Our target was a plasmid stabilization protein from Planctomycetota, or possibly one domain of it. The site lay across two helices, the loop joining them and a neighbouring strand, and it mixed nonpolar side chains with charged ones.

Here is the target sequence: MKVRLHNEAVVEAEEAARWYSKQQRGLGKEFTQELKRSLCSLRANPTRLPLLETAPRNVEVRRLLMARFPYKIIFEMIQNEVVVLAVAHGSRRPNYWLKRRSSTS

And here is the starting design, a helical minibinder of 90 residues: MITLDDFYEEAKEIAEEFGISEELLKREIELAKKVKDFSDEEIEEYKEEALEAAAEKIKEDDSIINYIIIRVVIRMLIDLLKELREALKQ

Folding the sequences together gives this model.
Amino acid sequence: MKVRLHNEAVVEAEEAARWYSKQQRGLGKEFTQELKRSLCSLRANPTRLPLLETAPRNVEVRRLLMARFPYKIIFEMIQNEVVVLAVAHGSRRPNYWLKRRSSTS
Amino acid sequence: MITLDDFYEEAKEIAEEFGISEELLKREIELAKKVKDFSDEEIEEYKEEALEAAAEKIKEDDSIINYIIIRVVIRMLIDLLKELREALKQ
């Protein structure tokens, strides 16, 4: 299944990798490795991942918890594609990504 | 403070891990040698050129994930270049 990322989600991933690189040499690289593994997992079997618990009732989005890092990948499925809405740190406000959805237009 | 050698080691590790082409790595290293004289805008132009080069080498449907990863990696390298520039101004 094809995976696409909302541009704001790519920016979030870039900012995370930057932040980890500043904390420790090589840590941004490790974050990026886990991001790649996570995106490949979404491509392989996205329907096995649970619905996002904090999402509003009529909003069908799912989440993947990244290994080793306190990030989750929030995505929806549209027309047999995975659309990543956010690469969200666990401390971000619930549902801040809602305006990024295209499926409610 | 990051040195040119620190930059070179980090950039090589990233290139090996994520499959950054030797052409892009060579350009990154040459840019690093003279980055002290570059503005933020000039360094960001390198990002656009590097992304265009990476996109030209993408040939399969699965390459979208690789393109996104390369985009994250290039942002890290750009930030490392800016860090090197500030260190060289000291």

The binder laid its fourth helix along the site, while its first helix reached target R25, K29, T32 and Q33. Each candidate made substitutions in the best binder so far, which I'll call the baseline. All the structures and binding effects were computed rather than measured, so they may be mistaken.

We began with F18→W/I64→K/D79→S. Binder F18 had rested against target K29, T32 and Q33, I64 had grazed V3, and D79 had formed a salt bridge with R18. The set was predicted to impair binding and was dropped. The tryptophan shifted toward target Q33 and K36, the lysine found no partner, and the serine touched R18 without pairing charges. Any of these could have contributed.

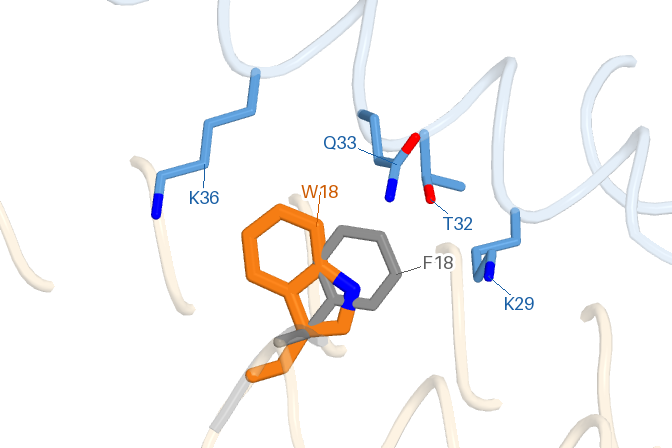
F18→W beside target K29, T32, Q33 and K36, with the old side chain gray, the new one orange and target residues blue. In every panel, a dashed line is a polar contact in that particular model; only those that persist from model to model count as bonds in the text.

Next came E10→D/R75→A. Binder E10 had paired with target R25, and R75 had lain against E14. This pair was predicted to improve binding and became the baseline. The shorter D10 kept the salt bridge and also packed against target R25, A75 touched E14 and R18, and binder D79 gained a bridge to K22. Removing a long cation near target R18 may have helped, though neither substitution was tried alone.

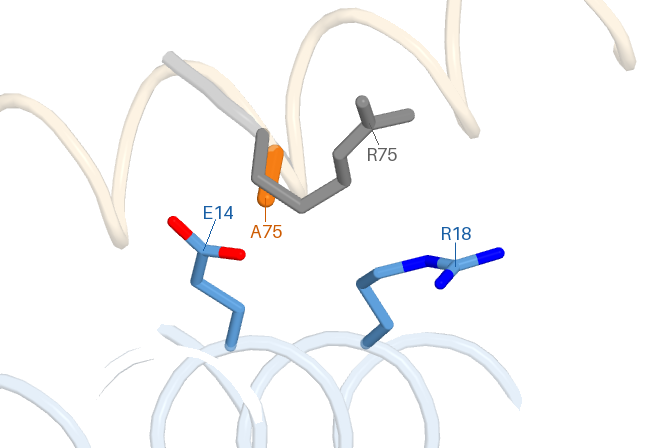
R75→A with target E14 and R18.

In D6→E/V72→F, binder D6 had been bridging to target R25, and V72 had sat among A13, E14 and T32. The prediction was that binding would be impaired, so the baseline stayed. E6 lost the bridge. F72 reached further, to target V10 and L35, but binder R71 and A75 lost packing, so the ring may have displaced its neighbours.

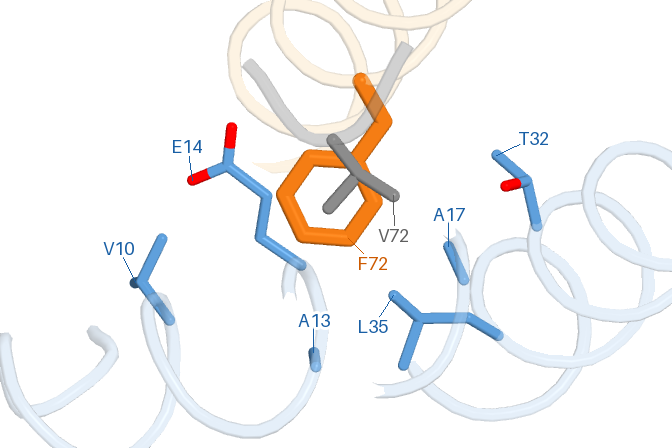
V72→F among target V10, A13, E14, A17, T32 and L35.

R71→Y/M76→Y put two aromatic rings on the fourth helix. Binder R71 had covered target V10 and paired with E14, while M76 had touched A17, R18 and G28. These substitutions were predicted to impair binding severely and were discarded. The complex could not be modelled reliably, so crowding by the rings remained only a guess.

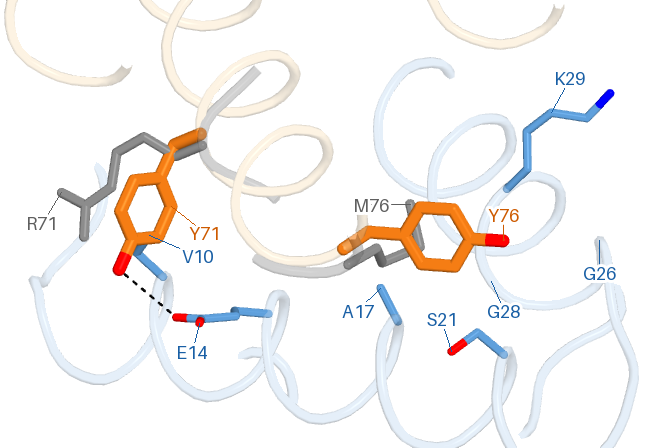
R71→Y/M76→Y with target V10, E14, A17, S21, G28 and K29.

Then we had E17→N/I65→S/A75→I. Binder E17 had hydrogen-bonded to target Q33, I65 had packed against L39, C40 and R43, and A75 had faced E14 and R18. Predicted binding was greatly impaired, and the baseline held. N17 kept the hydrogen bond and I75 kept alanine's partners, but S65 retained only target L39. Stripping that nonpolar cover was a plausible cause, although not an isolated one.

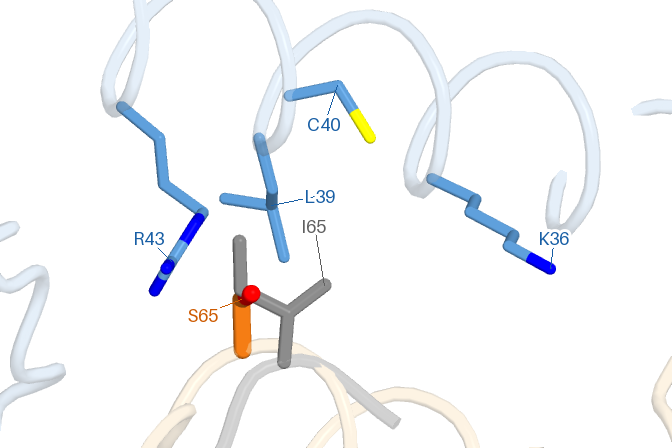
I65→S with target K36, L39, C40 and R43.

M76→I changed just the binder methionine that lay over target A17, R18 and G28. It was predicted to improve binding, and it was carried forward. The isoleucine kept target A17 and G28 and gave up R18. Alanine and glycine leave a shallow surface, which a compact, less flexible hydrophobe probably fitted better.

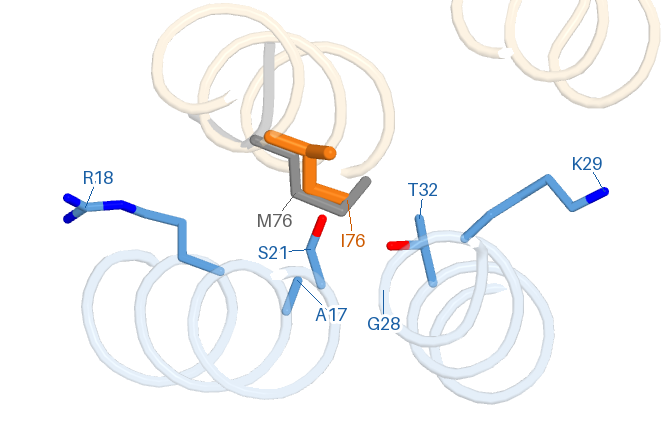
M76→I near target A17, R18, S21, G28, K29 and T32.

With E13→R/D62→W, binder E13 had been paired with target K29, and D62 had no lasting contact in this baseline. The candidate was predicted to impair binding and was set aside. R13 only brushed target K29, and W62 found no partner. The charge reversal and the new bulk in a binder loop were both suspects.

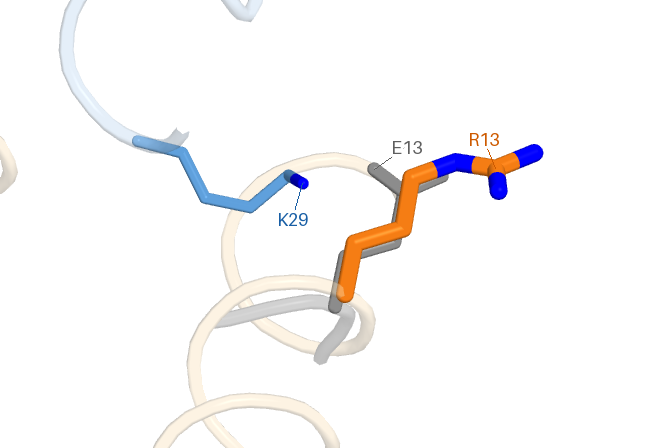
E13→R beside target K29.

E13→K reversed that same charge alone, at the binder residue bridging to target K29. Predicted binding hardly changed, and the baseline was kept. The lysine merely grazed target K29, so that bridge appeared dispensable. The previous setback therefore more likely came from the tryptophan, or from something particular to arginine.

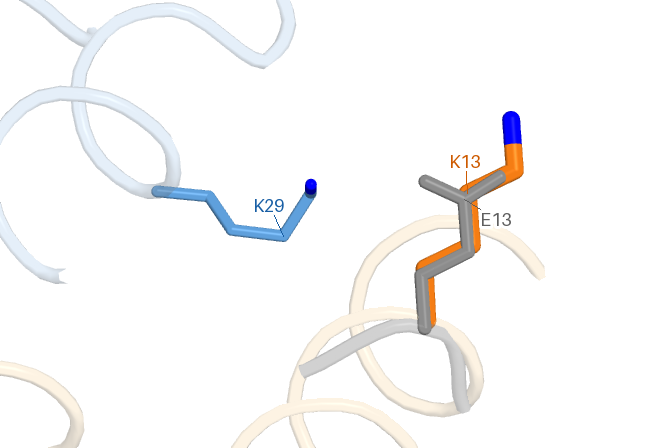
E13→K beside target K29.

D10→Q took the charge off a binder residue that packed and paired with target R25. Binding was predicted to stay about the same, so D10 remained. The glutamine still lay against target R25, and binder E13 switched from K29 to bridge with R25. A nearby acid apparently could fill in.

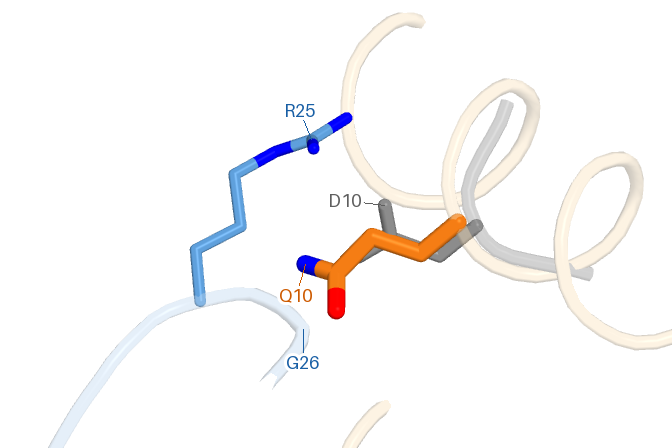
D10→Q with target R25 and G26.

In E9→N/I14→F/D62→E, binder E9 had also bridged to target R25, I14 had touched K29, and D62 had been free of the target. The prediction showed no real change in binding, and none was adopted. N9 lost its contact, F14 still met target K29, and E62 stayed unengaged. The other acids around R25 may have cushioned the loss.

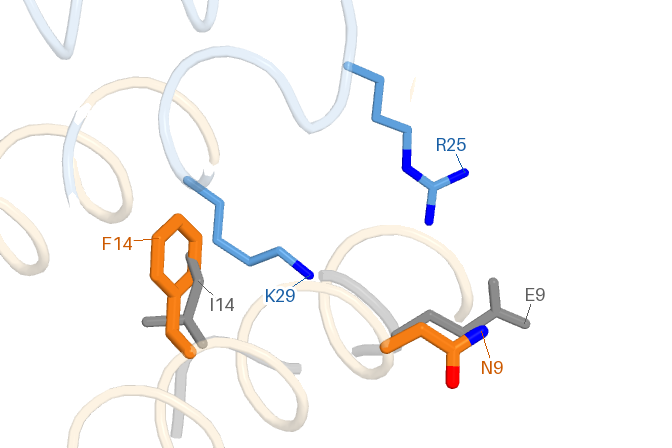
E9→N/I14→F with target R25 and K29.

E9→F replaced that binder partner of target R25 with a ring. This was predicted to leave binding essentially unchanged, and the baseline stood. The phenylalanine made only glancing contact with target R25, again suggesting that this particular salt bridge added little.

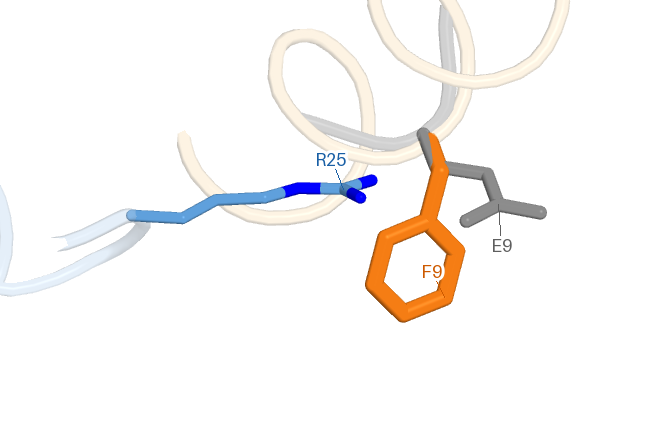
E9→F beside target R25.

L31→T/I58→Y/N66→D involved three different binder helices. L31 and I58 had no persistent target contact, and N66 had just brushed target K36. Together they were predicted to improve binding, and they entered the baseline. None of the new side chains held a contact, although binder I64 now packed against target V3 and I68 against L39. The fourth helix may have settled differently, but the contacts did not explain how.

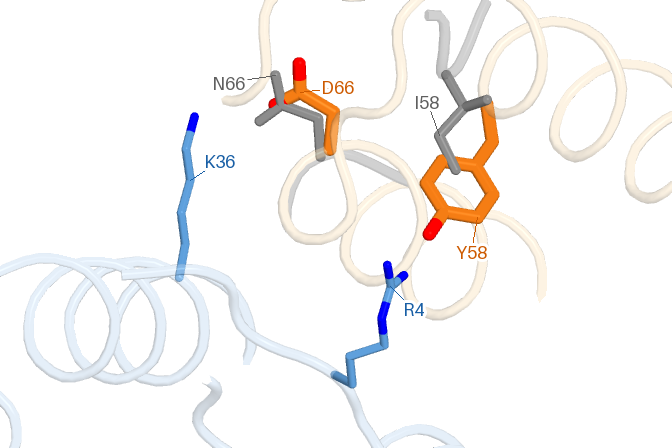
I58→Y/N66→D with target R4 and K36.

D6→N neutralized a binder residue that held target R25 through packing, a salt bridge and a backbone hydrogen bond. The predicted effect on binding was negligible, and D6 was retained. The asparagine kept only the packing. Once more, no single acid seemed essential there.

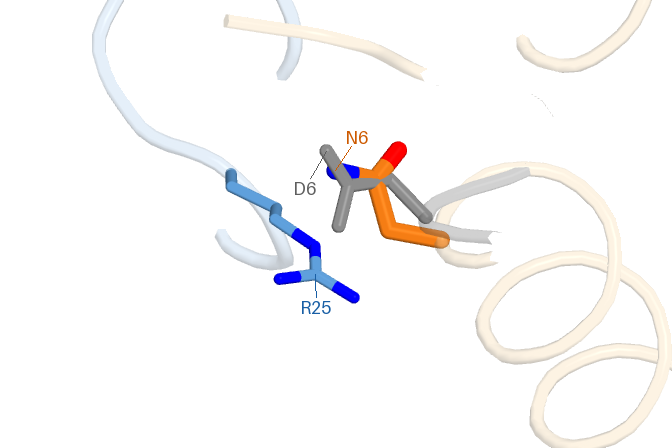
D6→N beside target R25.

Then came E13→Y/F18→M. Binder E13 by now only skimmed target K29, whereas F18 lay across K29, T32 and Q33. The pair was predicted to impair binding sharply and was rejected. Y13 packed against target K29, but M18 held no stable contact, and binder E17 and I68 lost packing too. Since position 13 had tolerated lysine, suspicion fell mainly on the missing phenyl ring.

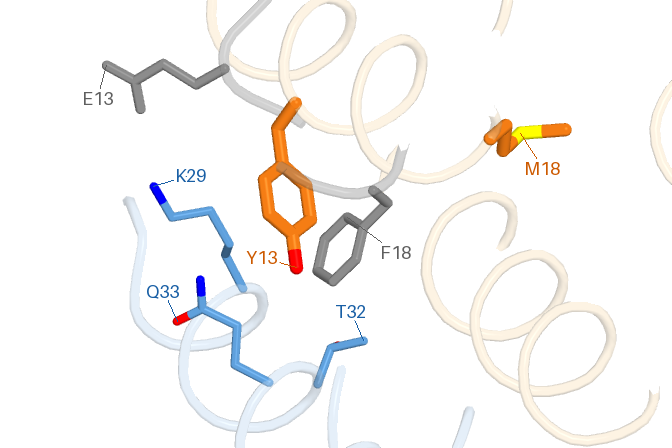
E13→Y/F18→M with target K29, T32 and Q33, the old binder overlaid on the new pose.

F18→H changed only that binder ring, the one spanning target K29, T32 and Q33. By itself it was predicted to impair binding greatly, so phenylalanine stayed. The smaller, more polar histidine scarcely reached target T32 and K36. Taken with tryptophan and methionine, this suggested that the spot needed both the shape and the nonpolar face of phenylalanine.

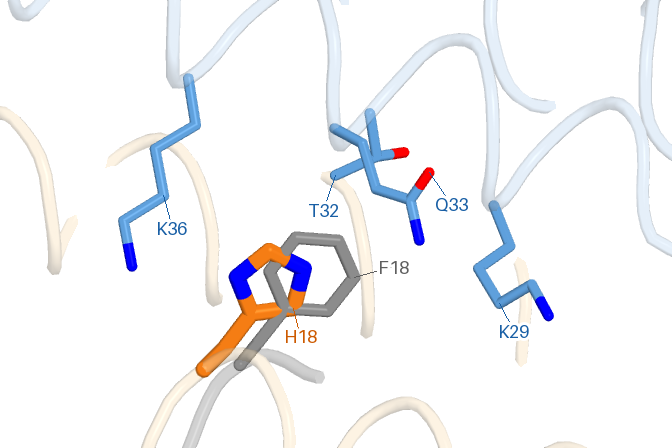
F18→H with target K29, T32, Q33 and K36.

In E9→W/I76→H, binder E9 had been at the fringe of target R25, and I76 had covered A17 and G28. A large impairment of binding was predicted, and the baseline was unchanged. W9 made no lasting contact, H76 touched target A17, R18 and G28, and binder D6 lost its backbone hydrogen bond to R25. Position 9 had accepted other substitutions, so a polar ring on that shallow patch was the likelier cause.

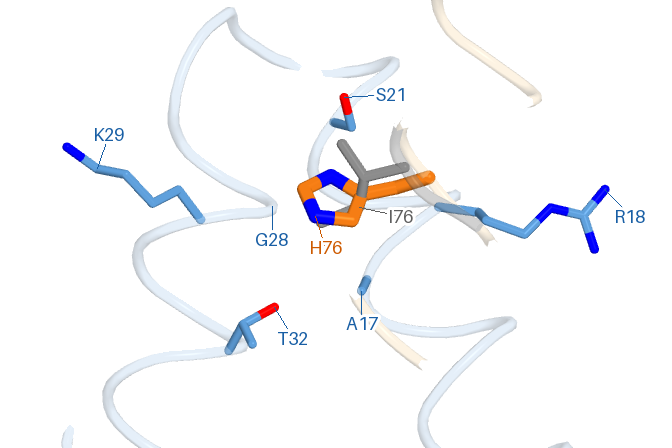
I76→H near target A17, R18, S21, G28, K29 and T32.

I69→A/R71→K altered two more residues of the fourth helix. Binder I69 had packed against target T32, L35 and K36, and R71 had covered V10 while pairing with E14. Predicted binding came out about level, and the baseline was kept. Both new side chains made only faint contact. However, binder E9 bridged to target R25, and binder D66 and I65 engaged K36, which may have offset the losses.

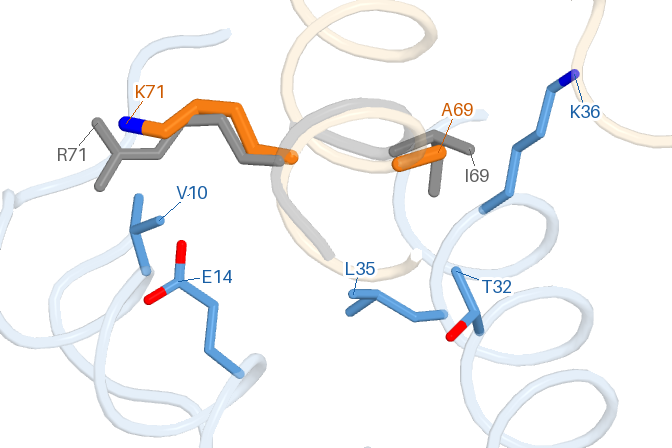
I69→A/R71→K with target V10, E14, T32, L35 and K36.

With Y58→E/V72→N, binder Y58 had no regular target partner, and V72 had nestled against target A13, E14 and T32. These were predicted to impair binding and were not kept. E58 stayed off the target. N72 hydrogen-bonded to target T32 and the backbone of E14, yet binder D79 lost packing on R18 and its bridge to K22. The new bonds may not have repaid the burial of a polar amide, though losing Y58 could also have mattered.

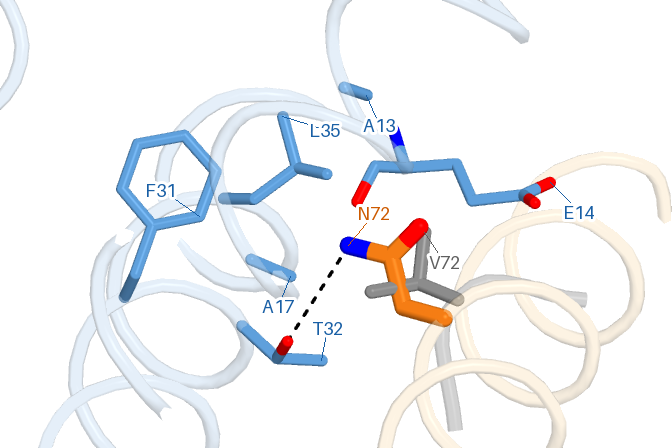
V72→N among target A13, E14, A17, F31, T32 and L35.

In I68→L/R71→M/A75→N, binder I68 had touched target L5, V10 and L39, R71 had held V10 and E14, and A75 had met E14 and R18. The combination was predicted to impair binding and was left behind. L68 lost target L39, M71 formed no salt bridge, and N75 kept only R18. Several small losses along one helix may have added up.

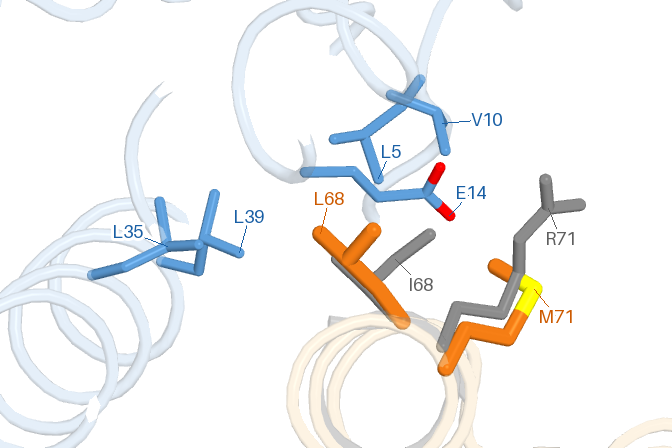
I68→L/R71→M with target L5, V10, E14, L35 and L39.

The best design overall, then, carried E10→D/R75→A, M76→I and L31→T/I58→Y/N66→D. It was predicted to improve binding greatly over the start, and its interface was modelled with confidence.

Here is its sequence: MITLDDFYEDAKEIAEEFGISEELLKREIETAKKVKDFSDEEIEEYKEEALEAAAEKYKEDDSIIDYIIIRVVIAILIDLLKELREALKQ

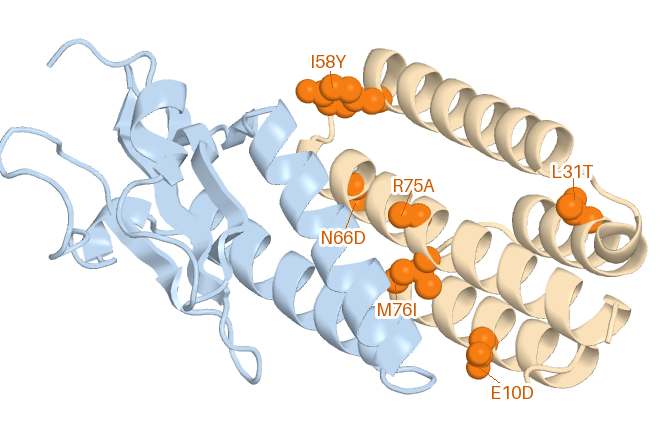
The whole final complex, with the target pale blue, the binder pale orange and side chains that differ from the start as orange spheres.

So what did this target want? The predictions favored a row of compact nonpolar side chains on the binder's fourth helix: I65 against target L39, C40 and R43, I68 against L5, V10 and L39, V72 against A13, E14 and T32, and I76 over A17 and G28. They also favored alanine at binder position 75, and phenylalanine at 18, across target K29, T32 and Q33. Only 18 and 76 among these were changed alone, so they offered the firmest evidence.

Around that core, the favored design paired binder R71 with target E14, binder D79 with R18 and K22, and binder D6 and D10 with R25. The acids near target R25 looked individually replaceable, and even binder I69 could be trimmed alongside R71→K. The predictions argued against replacing F18, putting rings at 72 or 76, or placing polar side chains at 65 or 72. Extra contacts alone did not promise better predicted binding, and a close fit appeared to matter more.